The target was lysozyme.

Target sequence: MKTSGEGIALIKKFEGCKLDAYRCSADVWTIGFGTTKGVKEGDACTQDEAEALLADDLYKFEKIIHKQINVPLKQNEFDALVSWVYNLGGGNLKESTLLRRINDNTDSSRGDIPHQIKRWNRAGGKVLDGLIRRREAEALLWQGREWDHV

Starting binder sequence: NLSDKEKDEVKKKLEKQLDEPEKELLDNYLKFINSKDKEEKEKYREKAMEANEKLLEVYEKVLKEIDSEFFEKFPRIKEQYEGLLDVKEELEKQ

Structure prediction before any mutation:
């Protein structure tokens, strides 16, 4: 399964796009929509290059989801997880209650998934308002609801 | 000293007790940061503070019954507890 345009739009909303390299909140050199691999101080790219870098970055996160998720996903559910894993990483998914709820796939477990998405709102031990907003958007997308107002 | 199995059981019990207050905190904190009306914002600040205090009380009861090795096994639980202290401080500043 591939990330749809809606999933890409959510990622772009919260990552933004910067054509010159910058340090993100975790103090990592970053460019484009959030690319960190091979980025160093002084790097620059065009808009088209930033979008190509994003497309390349999504492939590995899509693979992480395919490897760890054992149940069918709807497109909106897949897109929400791609955004979540893009921001938080596959290691956090692997250790999460979120993963266990998805793979259990009962009505009760599925009802808990939006909460399990939303609880991941910290960086450096501190709750960040921007992560709360992003997690809400991802939870709404998981539910097939509108999220662009977040 | 708790065995690894006993540590896992304490973790599961703690997470179950945290579940509903955590949902309350997340919902009310989101409403707090999004509110434009001063009276609504204060209402949601108070509700978020109440939920945060419930969470702190759950942690503090468990902390009386565990040892330092519990946090070595589950460092994210320590970070979550410390995060609630930071949230309390932030909400009190408002």

Every structure and binding outcome here was computed, and none was measured.

The first trial was Q80E, in the binder's third helix, where Q80 only grazed the target's R119 and R122. In this binder, the mutation was predicted to boost binding. E80 formed a salt bridge with R119, and the likely benefit came from placing a negative charge beside an arginine with almost no change in side-chain size. Q80E was kept, and the variant became the running best.

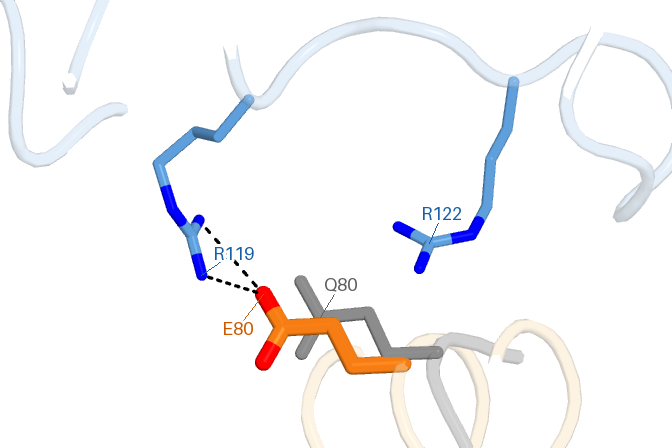
Q80E, with the old side chain in gray, the new one in orange and the target's R119 and R122 in blue. Only one of the repeated predictions is pictured each time, with dashes for its possible hydrogen bonds; a bond that most other predictions lack is treated as absent in the text.

Next came D19E, in the binder's first helix, where D19 sat near the target's similarly negative D112. Following the mutation, predicted binding was essentially unaltered. E19 was still close to D112, so lengthening the side chain probably left any repulsion in place. The running best kept D19.

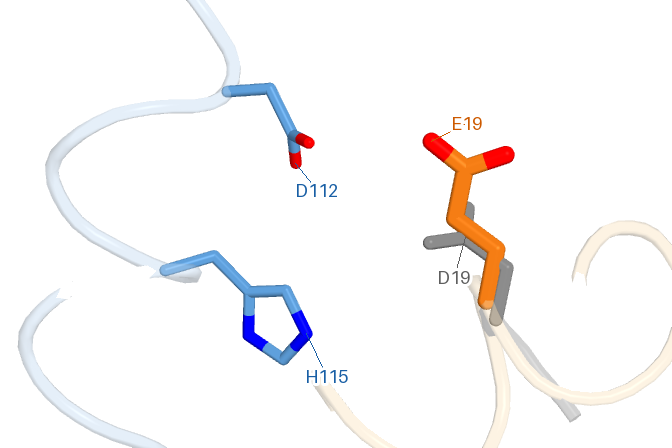
D19E, shown with the target's D112 and H115.

E22A changed a first-helix glutamate that lay against the target's H115, hydrogen-bonded to it and formed a salt bridge with R119. For this variant, predicted affinity fell far below that of the running best. The binder could no longer be placed on the target with confidence, leaving no new contacts to interpret. Alanine can supply neither the charge nor the side-chain hydrogen bond, which probably explained the loss.

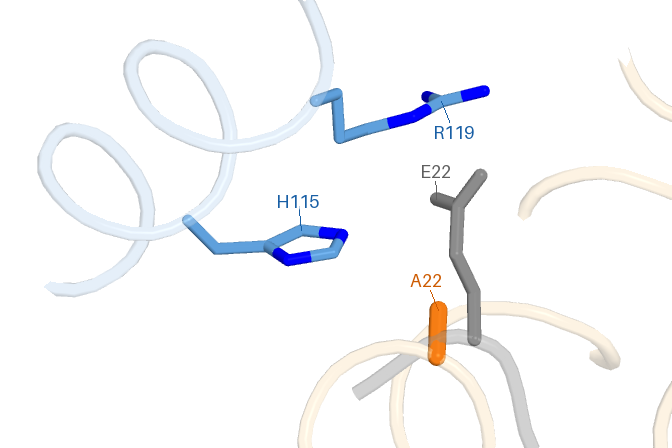
E22A, shown with the target's H115 and R119.

E22D kept the negative charge but shortened the side chain that reached the target's H115 and R119. The modelled complex bound far less tightly than the running best, and its arrangement was uncertain. Aspartate is just one methylene group shorter than glutamate, which suggested that the charge had to be delivered at the right distance.

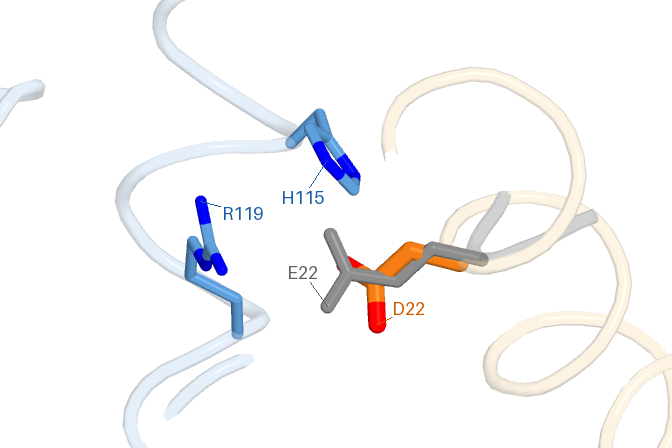
E22D beside the target's H115 and R119.

E22T replaced the same partner of the target's H115 and R119 with a small polar residue. Predicted affinity turned out much lower, and no reliable binding geometry emerged. Threonine can form hydrogen bonds, but a short, neutral side chain was apparently a poor substitute for a long acidic one. E22 stayed.

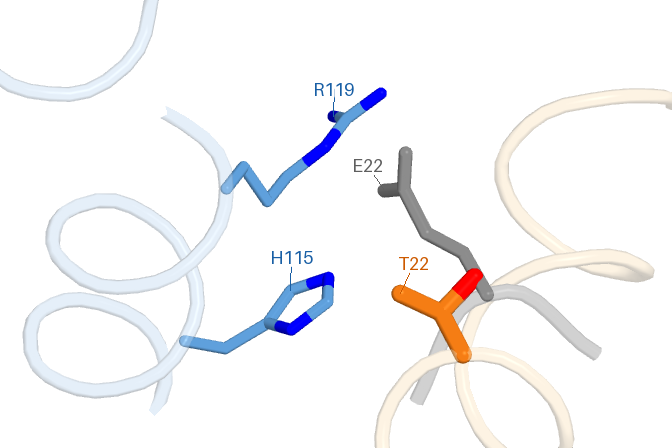
E22T with the target's H115 and R119.

R76W altered a third-helix arginine that rested against the target's W120, close to the positive charge of R119. In this binder, the mutation sharply reduced predicted binding, and the complex had no dependable structure. Removing a possible repulsion was evidently not enough. Perhaps a rigid tryptophan ring could not fit where the flexible arginine had lain. R76 was retained.

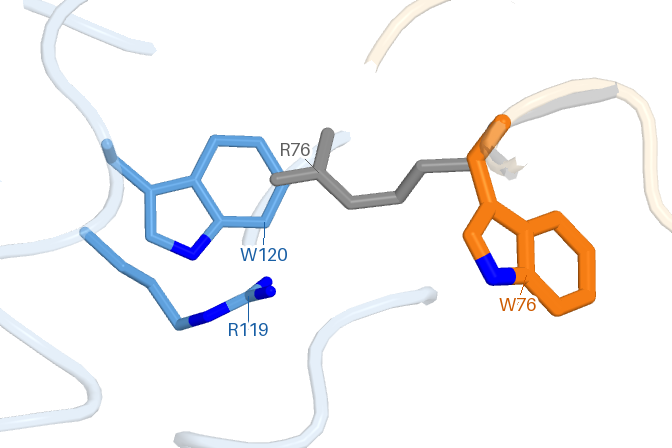
R76W, laid onto the earlier design's pose, with the target's R119 and W120.

In the first helix, N34R replaced an asparagine that hydrogen-bonded to the target's R133. Following the mutation, computed binding was greatly reduced, and the binder's position was uncertain. A plausible reason was that a compact, neutral partner for R133 had become a long side chain of the same charge as R133. The running best kept N34.

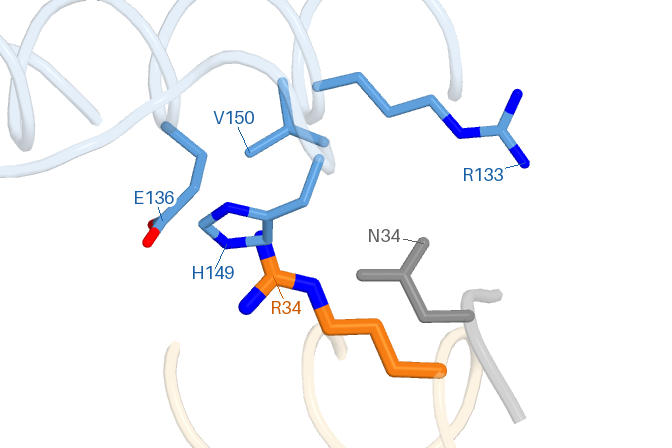
N34R, shown with the target's R133, E136, H149 and V150.

L30Y enlarged a first-helix leucine that nestled against the target's I132 and E136. For this variant, predicted affinity rose relative to the running best. Y30 touched the same residues, although the binder's neighboring Y29 lost a hydrogen bond to the target's D129. The broader aromatic ring may have covered this patch more fully, with a hydroxyl suited to its partly polar character. L30Y was carried forward alongside Q80E.

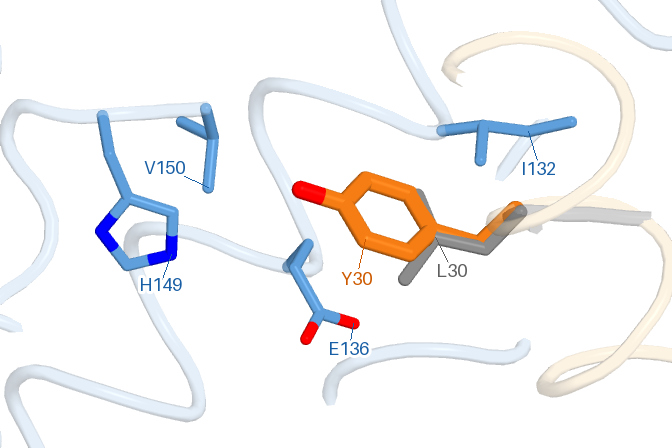
L30Y among the target's I132, E136, H149 and V150.

L18R changed a first-helix leucine that had no consistent contact with the target. The resulting complex was predicted to bind more tightly than the running best. R18 lay near the target's R119, a pairing of like charges that would normally be unfavorable. Elsewhere, the binder's D19 came to rest against the target's H115, the binder's E22 lost its close packing with that histidine, and the binder's Y29 regained its hydrogen bond to the target's D129. These shifts may have helped, but the contacts did not clearly explain the gain. L18R joined the running best.

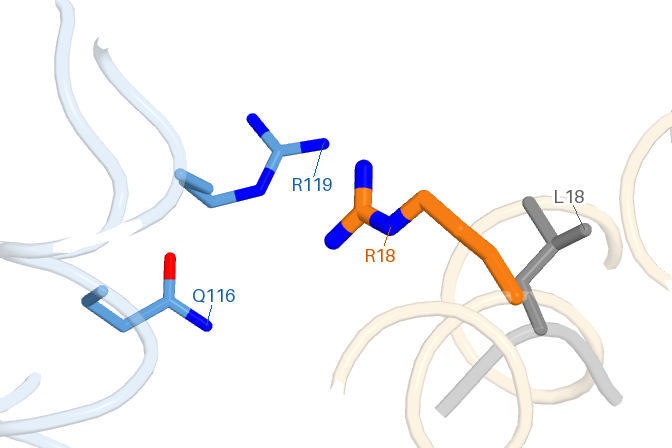
L18R, shown with the target's Q116 and R119.

E79A trimmed a third-helix glutamate that only brushed the target's R122. Predicted affinity turned out far lower, with no trustworthy placement of the binder. So faint a contact did not account for so large a loss, though the negative charge may have mattered near this arginine-rich stretch of the target. E79 stayed.

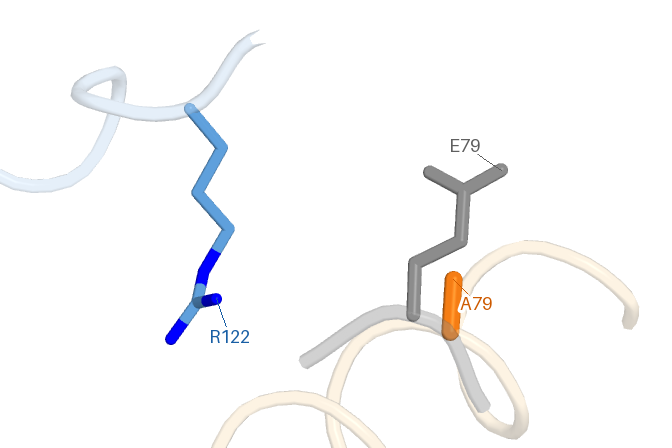
E79A beside the target's R122.

I33N changed a first-helix isoleucine that fitted against the target's D129, I132 and R133 and hydrogen-bonded to R133 through its backbone. In this binder, the mutation reduced predicted binding. N33 made only glancing contact with those residues, and the binder's Y29 lost its hydrogen bond to D129. Farther away, the binder's E15 gained a salt bridge to the target's R100, its E79 met the target's G125, and its R76 came near the like-charged R119 of the target. The loss of snug nonpolar packing probably outweighed anything gained, and I33 was retained.

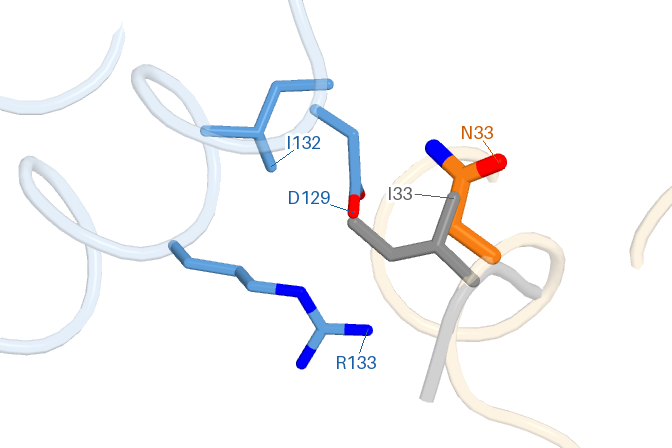
I33N with the target's D129, I132 and R133.

E22V put a branched, nonpolar residue in place of the glutamate, which now hydrogen-bonded to the target's H115 and both lay along R119 and formed a salt bridge with it. Following the mutation, predicted binding was severely reduced, and no clear docking arrangement emerged. Whatever packing valine offered seemed unable to replace the polar interactions, so the running best was unchanged.

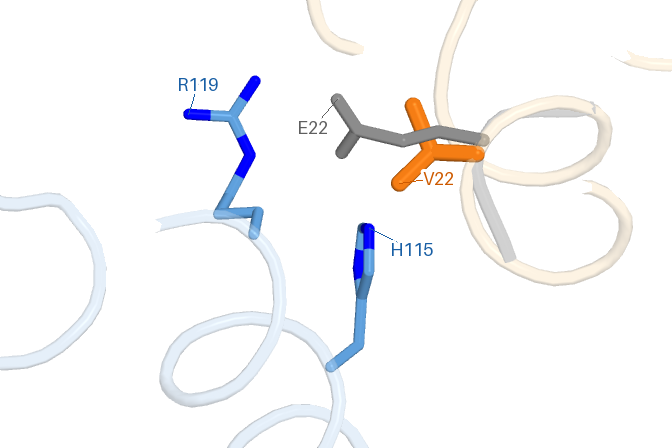
E22V, laid onto the earlier design's pose, with the target's H115 and R119.

E80W replaced the third-helix glutamate that formed a salt bridge with the target's R119. For this variant, computed affinity fell steeply relative to the running best. W80 lay against R119, but the salt bridge was gone, as was the hydrogen bond from the binder's Y29 to the target's D129. Aromatic rings can pair well with arginine, yet here an opposite charge appeared to be worth much more. E80 stayed.

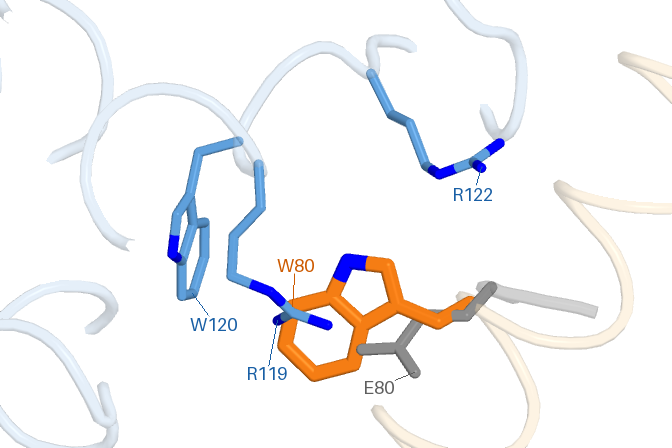
E80W, shown with the target's R119, W120 and R122.

E22H swapped the glutamate linking the target's H115 and R119 for a histidine. The modelled complex bound much less tightly than the running best, and its geometry was unresolved. Histidine can form hydrogen bonds but is mostly neutral. Like the other replacements here, it lacked glutamate's combination of reach and negative charge, the likely requirement at this position. E22 was kept.

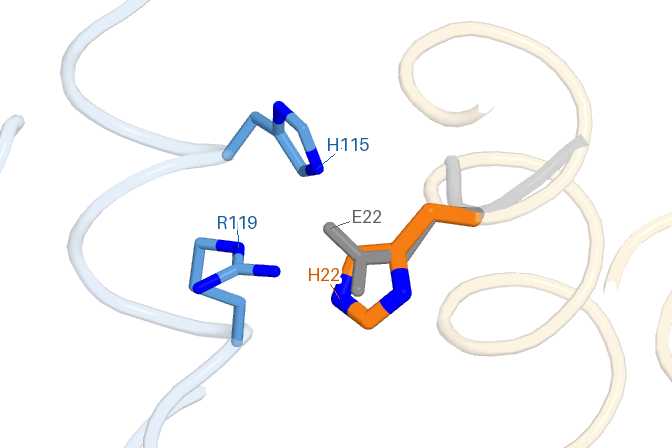
E22H, laid onto the earlier design's pose, with the target's H115 and R119.

E80R reversed the charge on the binder's side of the third-helix salt bridge to the target's R119. Predicted affinity turned out far lower, and the binder could not be positioned reliably. Attraction had presumably become repulsion, consistent with glutamate also outperforming glutamine and tryptophan here. The mutation was dropped.

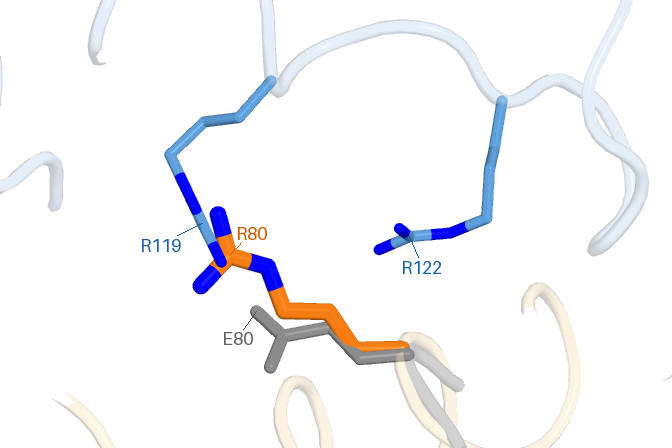
E80R, laid onto the earlier design's pose, with the target's R119 and R122.

E79D shortened the third-helix glutamate that lightly touched the target's R122. In this binder, the mutation did not appreciably alter predicted binding. D79 made the same faint contact. Taken with the alanine result, this suggested that charge mattered more than length at position 79. The running best kept E79.

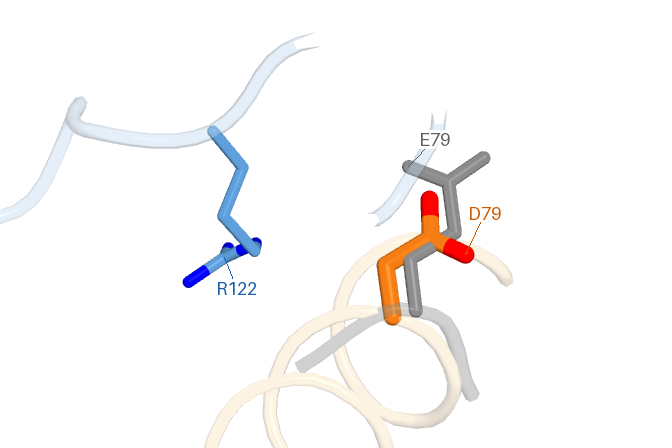
E79D beside the target's R122.

E90K reversed the charge of a third-helix glutamate that had no lasting contact with the target. Following the mutation, predicted binding was enhanced. K90 hydrogen-bonded to the backbone of the target's V127, while the binder's E79 settled against the target's R122 and G125 and hydrogen-bonded to the G125 backbone. Like-charge pairings also disappeared between the binder's K11 and the target's R100, and between the binder's D19 and the target's D112. Lysine can donate a hydrogen bond to a backbone carbonyl, as a charged glutamate cannot, and this may have helped seat the helix along the target's loop. E90K was kept.

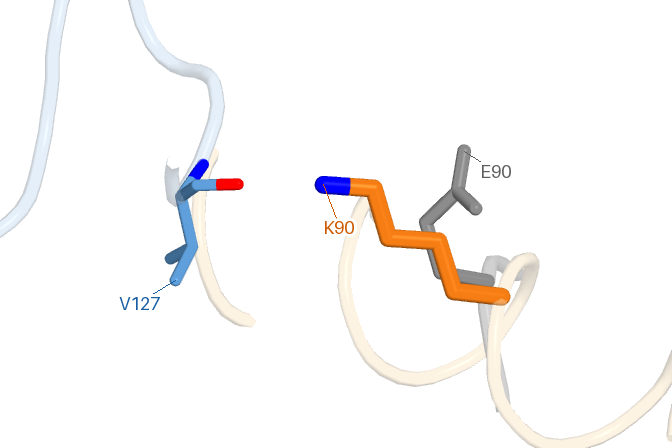
E90K, shown with the target's V127.

The best design overall combined Q80E, L30Y, L18R and E90K. It was predicted to bind far better than the starting binder, with a confidently modelled interface.

Final binder sequence: NLSDKEKDEVKKKLEKQRDEPEKELLDNYYKFINSKDKEEKEKYREKAMEANEKLLEVYEKVLKEIDSEFFEKFPRIKEEYEGLLDVKEKLEKQ

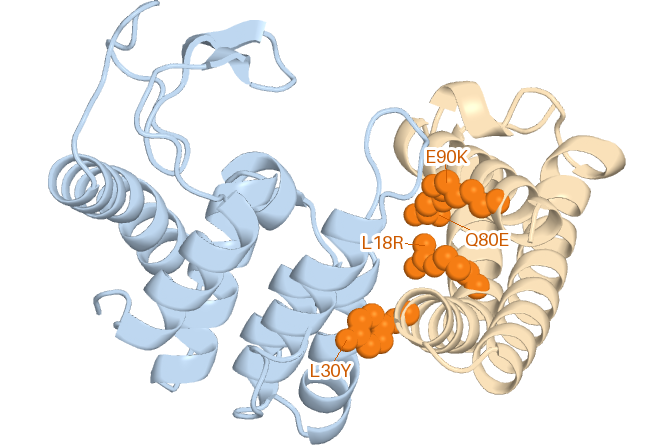
The whole final complex, with the target in pale blue, the binder in pale orange and the side chains that differ from the start as orange spheres.

Against this lysozyme, the predictions favored a binder that brought acidic side chains to the target's H115, R119 and R122. Binder position 22 needed glutamate, with even aspartate falling far short, and glutamate was also the best residue tried at 80. Position 79 accepted either acid. Against the target's helix spanning D129 to E136, the favored binder residues were tyrosine at 30, nonpolar isoleucine at 33 and hydrogen-bonding asparagine at 34. Lysine at 90 reached the backbone of the target's V127, while arginine at 76 lay against the target's W120 and, in the final complex, bonded to its N92 and E95. Arginine was also preferred to leucine at binder position 18, for reasons that remained unclear.

The predictions argued against removing the binder's negative charge at 22, 79 or 80, placing arginine at 34 or 80 opposite the target's own arginines, putting bulky tryptophan at 76 or 80, and trading the isoleucine at 33 for polar asparagine.